Mutations in a nanobody directed at a FabA-like domain protein

A helix-borne glutamate stood out among the many nonpolar residues of the binding site on the target, a FabA-like domain protein from Bacteroidales. All structures and binding effects described here were computed, and only experiments could confirm them.

Target sequence: MTNYDIKSLIPQREPILLVDALVGVEGDMARTQLTVRRDNSFVGDDGLLAEPGLIEHIAQSASAFAGYKAVEAGASEPPVGYIGEVKKFRCFRCPRVGEELQTTVTFGPEVGGVSLLTGETCVGEETLACTQMKIYVAEGSLL

Starting nanobody: QVQLQESGGGLVQAGGSLRLSCAASGNIFSYGSVGWYRQAPGKEREFVAAIFISGTTKYADSVKGRFTISRDNAKNTVYLQMNSLKPEDTAVYYCASTFSPYWGQGTQVTVSS

A model of the two together, with the target as the first chain:
Amino acid sequence: MTNYDIKSLIPQREPILLVDALVGVEGDMARTQLTVRRDNSFVGDDGLLAEPGLIEHIAQSASAFAGYKAVEAGASEPPVGYIGEVKKFRCFRCPRVGEELQTTVTFGPEVGGVSLLTGETCVGEETLACTQMKIYVAEGSLL
Amino acid sequence: QVQLQESGGGLVQAGGSLRLSCAASGNIFSYGSVGWYRQAPGKEREFVAAIFISGTTKYADSVKGRFTISRDNAKNTVYLQMNSLKPEDTAVYYCASTFSPYWGQGTQVTVSS
């Protein structure tokens, strides 16, 4: 679906970059991919990507989708957003080094500068985590 | 108009120090990372330092031992203390948080020899 380099869509760089690719976009939904590596931030000695890393991965996935929409709309310097709240986060298990994460993020409608994002991270058919996030955006955002 | 505001740049001689500030509205730093990045003329933007909600920090090898990132939650501000500055540190410095799909104006740091 998309051929954009992830680094053209979001500001994070190694070692805190926790999305490998934006692999698909459909309406208000996007899918991302990450293969968990030993050198990823939040991967501990146990070889697991910890819960804060899953939250960060989902947030970076949402940021990639917003970056994609801004580039597609021709925006040169769109306003900055930020996460105001993480709601209903559930982690059923933490992924291990070598596992390939497929994450789906969906933006709800923007009302009063706020959008409710939902995110779900899977390995194959297994759901590992899901969450909601309130995303606060500056005036003039394309979210 | 921008919810993250960089400040604290300027002209300084080699060996000097500067402290950059990344100020934000809202509770932005409670749920994600905040990072500093820099771009020199004709070069690609590169990672400098980041701080996570846990207090864990990460630094680029080129600045490790000279730069310190810190957070003041009461002021909703992240700082980058830059010591022992070198001419190669000259760049526009940007801060970005988790879910920052694009860049602001930044703050210019110029280190003269």

Residues were numbered sequentially along each chain, not by an antibody scheme. Every mutation was made in the binder, starting from the best design so far.

Round 1. Introducing F52H in CDR2 was predicted to lower binding sharply. The phenylalanine had rested against target I16 and F42, whereas the histidine variant could not be placed reliably on the target. A polar ring probably suited this hydrophobic patch poorly, and F52 was kept.

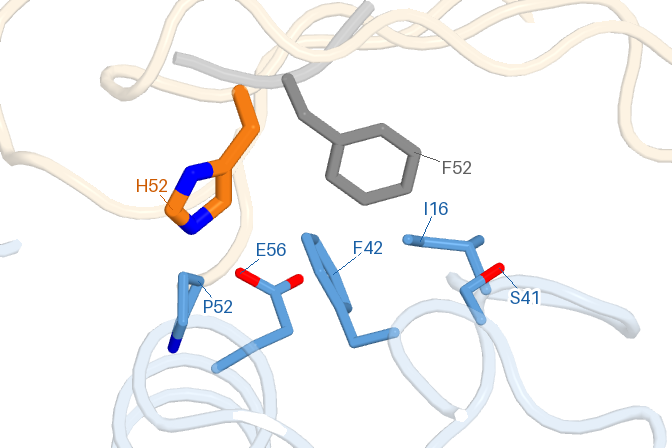
F52H near target I16, F42 and E56, with the old side chain in gray, the new one in orange and target residues in blue. Dashes in these pictures mark polar contacts in a single prediction; some don't hold up in repeat predictions, and the text doesn't count them.

Round 2. Once Y102W was introduced in CDR3, the modelled binding became neither tighter nor weaker. The tyrosine had touched target P78, and the larger indole also reached V71 and E77. The extra surface apparently added little, and the tyrosine stayed.

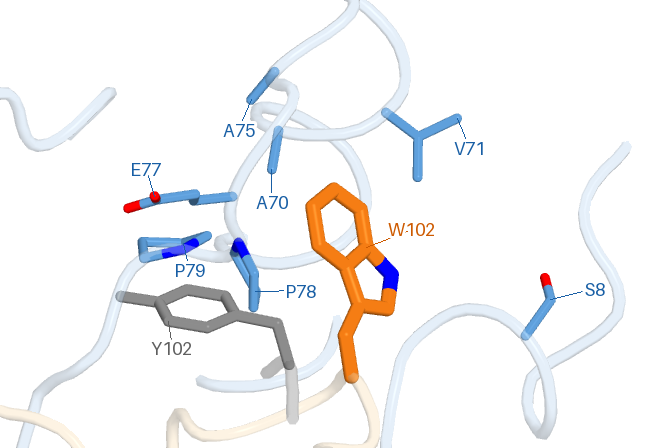
Y102W with target V71, E77 and P78.

Round 3. In terms of predicted binding, T98D in CDR3 made the binder superior to the best design so far, and it was carried forward. The threonine had contacted target A59. The aspartate instead lay against target I83 and close to the like-charged E56, normally an unfavorable arrangement, so these contacts did not explain the gain.

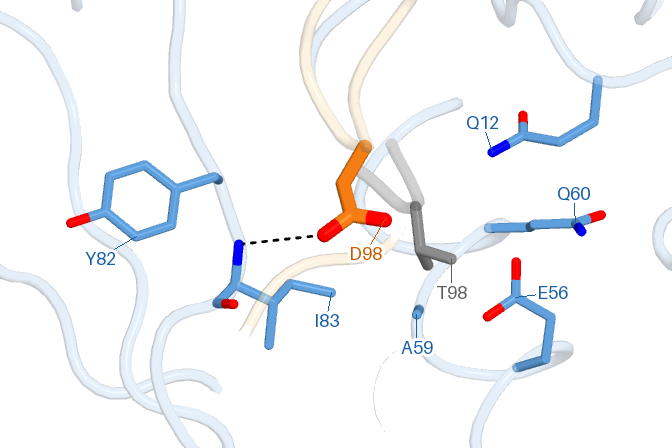
T98D with target Q12, E56, A59 and I83.

Round 4. With P101K installed in CDR3, the binder proved equivalent in the model. The proline had only grazed target L9, while the long lysine lay along L9, G67 and V71. Elsewhere, binder K58 met target S41 and hydrogen-bonded to its backbone. Placing a charge among nonpolar residues may have offset these additions, and the proline was retained.

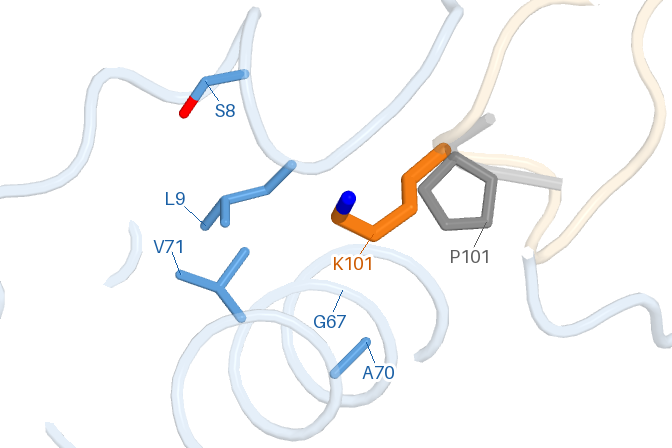
P101K with target L9, G67 and V71.

Round 5. Introducing I28F in CDR1 left predicted binding about the same. Both side chains leaned on target Y82, and an aromatic partner seemed to offer that tyrosine no more than an aliphatic one. The mutation was not kept.

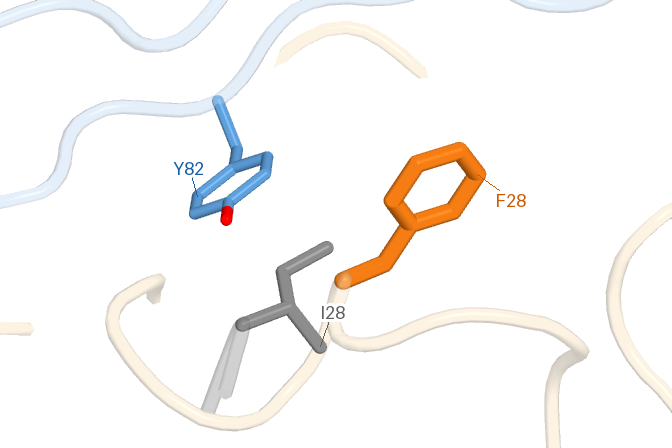
I28F beside target Y82.

Round 6. Once S54I was introduced in CDR2, computed affinity was essentially unchanged. The serine had scarcely reached target P52, and the isoleucine settled against it. This small hydrophobic contact was evidently tolerated without being valuable, so the serine remained.

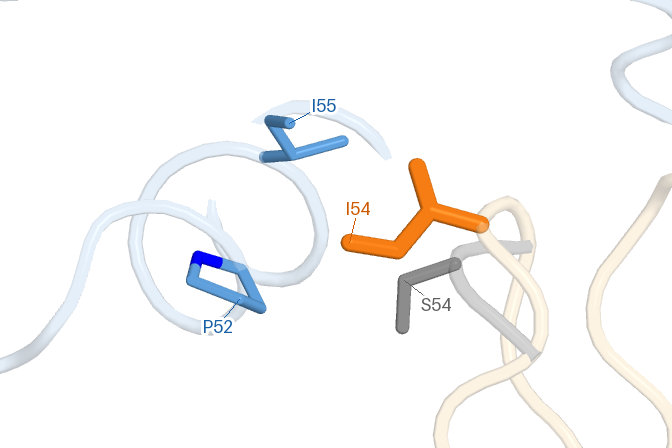
S54I with target P52 and I55.

Round 7. For predicted binding, D98M made the binder inferior to the best design so far. The methionine exchanged the contact with target I83 for A59 and Q60, and its backbone hydrogen-bonded to S63. Although the like-charge pairing with target E56 disappeared, neighboring binder F99 lost touch with target F107. The longer side chain may have disturbed the seating of CDR3, and the aspartate was kept.

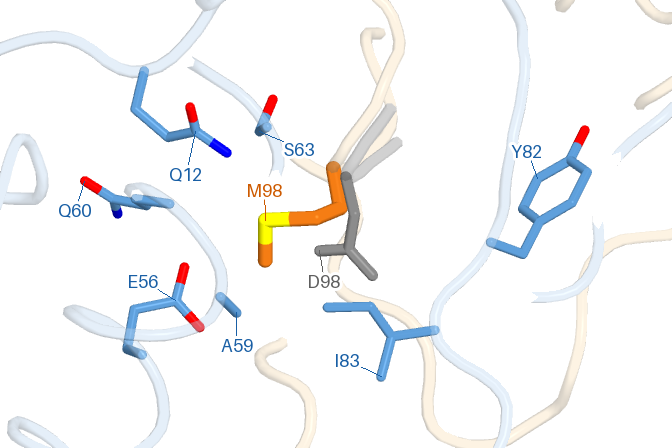
D98M with target E56, A59, Q60, S63 and I83.

Round 8. With I28Y installed, the binder was computed to be about as good as before. The tyrosine preserved the contact with target Y82, added a hydrogen bond to it from the binder backbone and reached target Y136. As with phenylalanine, the larger side chain brought no clear benefit, and I28 stayed.

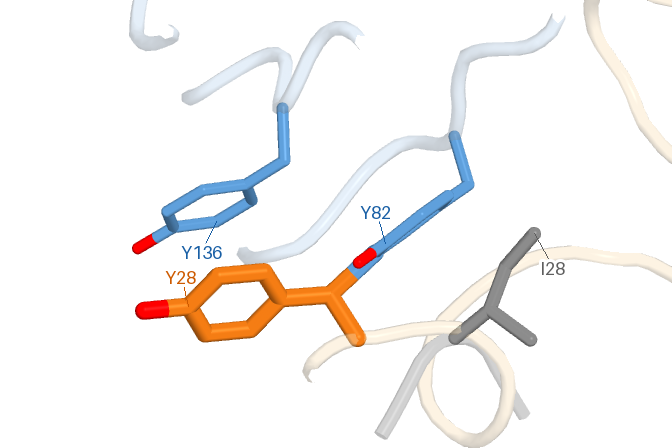
I28Y with target Y82 and Y136.

Round 9. Introducing F99M in CDR3 raised predicted binding, and the mutation was adopted. The phenylalanine had occupied a pocket formed by target A62, S63, A66, G81, I83, F107 and I135. The methionine kept most of this lining, gave up I135, gained Y82 and hydrogen-bonded to S63 through its backbone, while binder V2 lost contact with target V80. A flexible hydrophobic chain plausibly fitted the pocket more comfortably than a rigid ring.

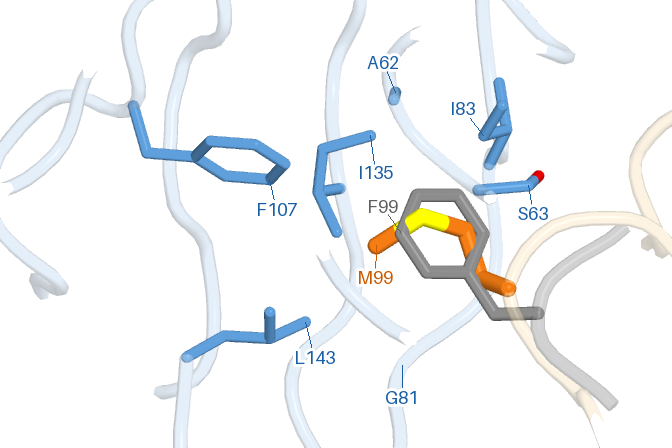
F99M with target A62, S63, G81, I83, F107 and I135.

Round 10. Once F52L was introduced, the binder was predicted to be neither tighter nor weaker. The leucine still touched target F42 and E56 but no longer I16. Binder I53 shifted from target V86 to E56, and binder P101 met target L9. Target E56 lost both its hydrogen bond with binder S33 and its proximity to binder D98. An aromatic ring thus seemed dispensable at position 52, though the leucine was not adopted.

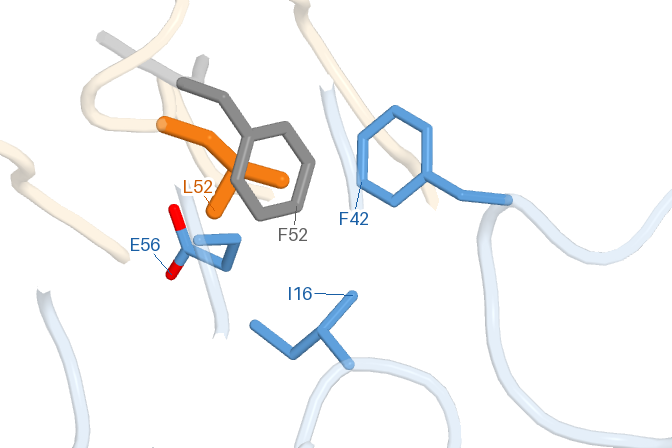
F52L with target I16, F42 and E56.

Round 11. In modelled binding, Y102P left the binder inferior to the best design so far and was discarded. The tyrosine had by then spanned target E77 and P78, while the proline touched only P78. Binder M99 also lost its backbone hydrogen bond to target S63, suggesting that proline constrained CDR3 unfavorably.

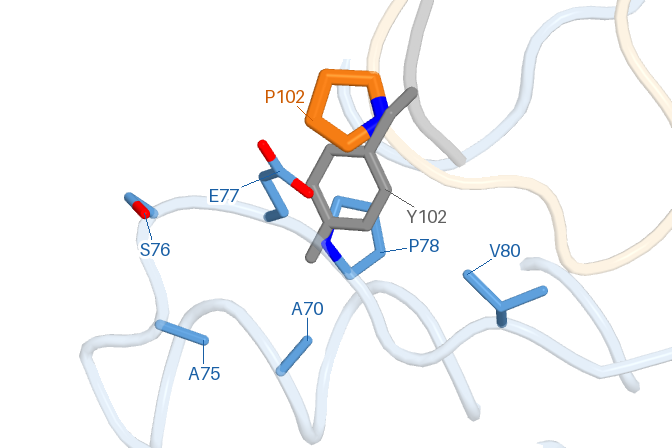
Y102P with target E77 and P78.

Round 12. With F52Y installed, the binder proved far inferior in the prediction, and the mutation was dropped. The phenylalanine had lain against target I16, F42 and E56, but no dependable binding arrangement emerged for the tyrosine. The only addition was a hydroxyl, which this patch perhaps could neither fit nor hydrogen-bond.

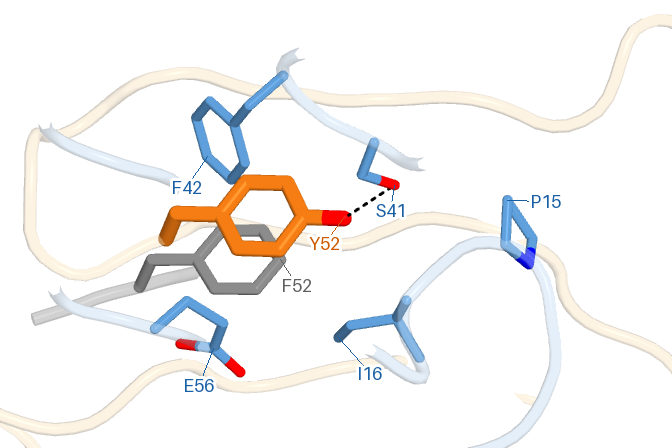
F52Y near target I16, F42 and E56.

Round 13. Introducing F52R greatly lowered predicted binding and was likewise rejected. The position of the variant on the target was uncertain, so no new contacts could be assigned. Target E56 might have offered a salt bridge, but a long charged side chain was presumably too costly beside I16 and F42.

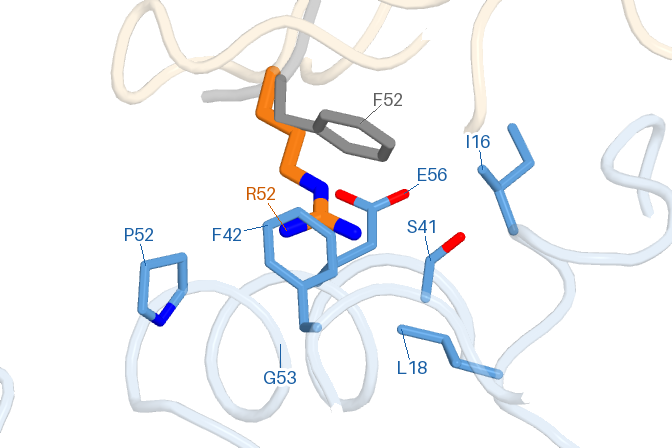
F52R laid onto the earlier design's pose, near target I16, F42 and E56.

Round 14. Once F52P was introduced, the binder became tighter in the model, and this mutation was carried forward. The proline held on to target F42 but released I16 and E56. Binder S54 now met target P52, and binder K58 hydrogen-bonded to the backbone of target S41. The hydrogen bond from binder S33 to target E56 was lost, as was the contact of binder T56 with target F42. A compact, rigid, nonpolar residue may have let CDR2 settle more favorably.

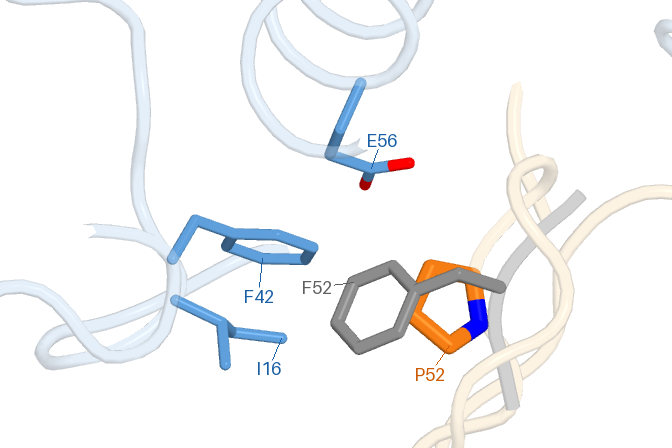
F52P with target I16, F42 and E56.

Round 15. In terms of expected binding, S30E in CDR1 put the binder on par with the best design so far. Neither serine nor glutamate touched the target consistently, which probably explained why the added charge mattered little. The serine was kept.

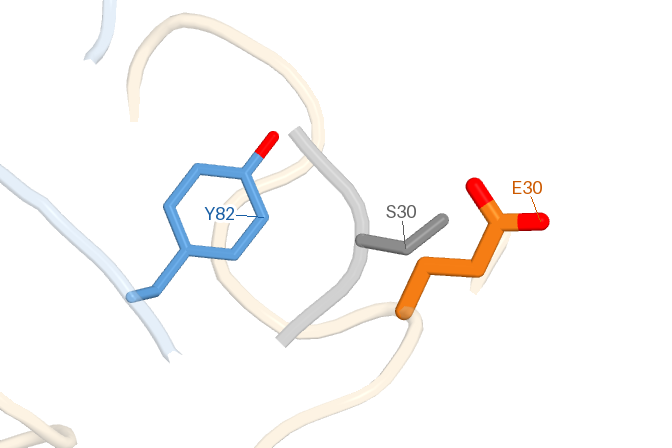
S30E with target Y82.

Round 16. With P52K installed in the binder, predicted binding proved far poorer, so the proline remained. It had rested on target F42, whereas the lysine variant had no trustworthy placement. Like arginine, lysine probably brought charge where a nonpolar surface was needed.

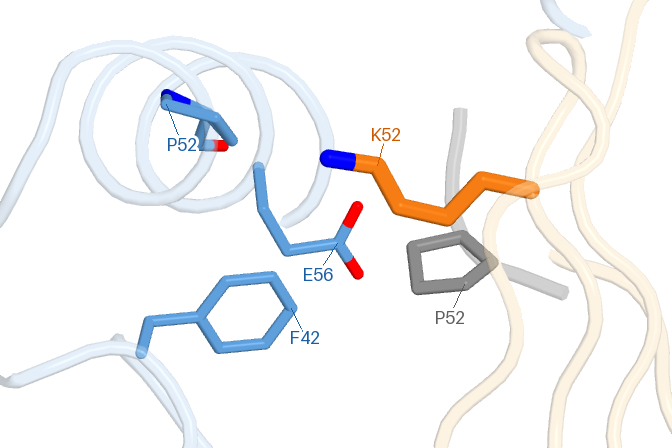
Binder P52K laid onto the earlier design's pose, near target F42, P52 and E56.

Round 17. Introducing S54R was predicted to lower binding steeply, and it was not retained. The serine had sat against target P52, but the arginine variant yielded no credible complex. Since isoleucine had been tolerated earlier, the length or charge of arginine was the likely problem.

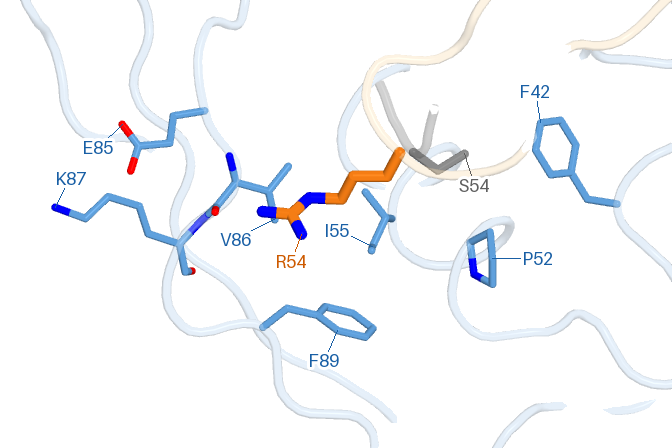
S54R laid onto the earlier design's pose, near target P52, I55, E85 and K87.

The best design overall combined F52P, T98D and F99M. It was predicted to bind far better than the starting nanobody, and its interface was modelled with confidence.

Final nanobody: QVQLQESGGGLVQAGGSLRLSCAASGNIFSYGSVGWYRQAPGKEREFVAAIPISGTTKYADSVKGRFTISRDNAKNTVYLQMNSLKPEDTAVYYCASDMSPYWGQGTQVTVSS

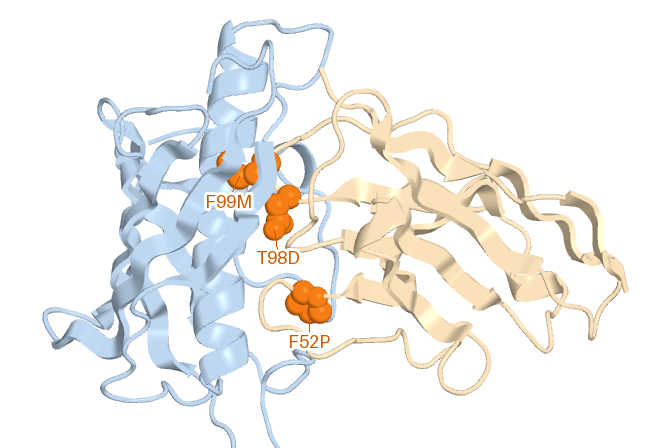
The final complex, with the target in pale blue, the binder in pale orange and the side chains that differ from the start as orange spheres.

The predictions favored an interface carried by CDR3 and CDR2, supported by framework Y37, F47 and W103 against the target loop running from P11 to I16. At binder position 99, they preferred flexible, hydrophobic methionine in the pocket lined by target A66, I83 and F107. At position 98, aspartate outperformed threonine and methionine, and in the final model it hydrogen-bonded to target Q12. Position 52 called for a nonpolar side chain against target F42, with proline best and phenylalanine or leucine acceptable. Position 102 accepted a large aromatic residue against target P78, while the substitutions tried at 28, 30 and 101 made little difference. The predictions argued against histidine, tyrosine, arginine or lysine at binder position 52, arginine at 54 and proline at 102, and they did not reward extra contact for its own sake.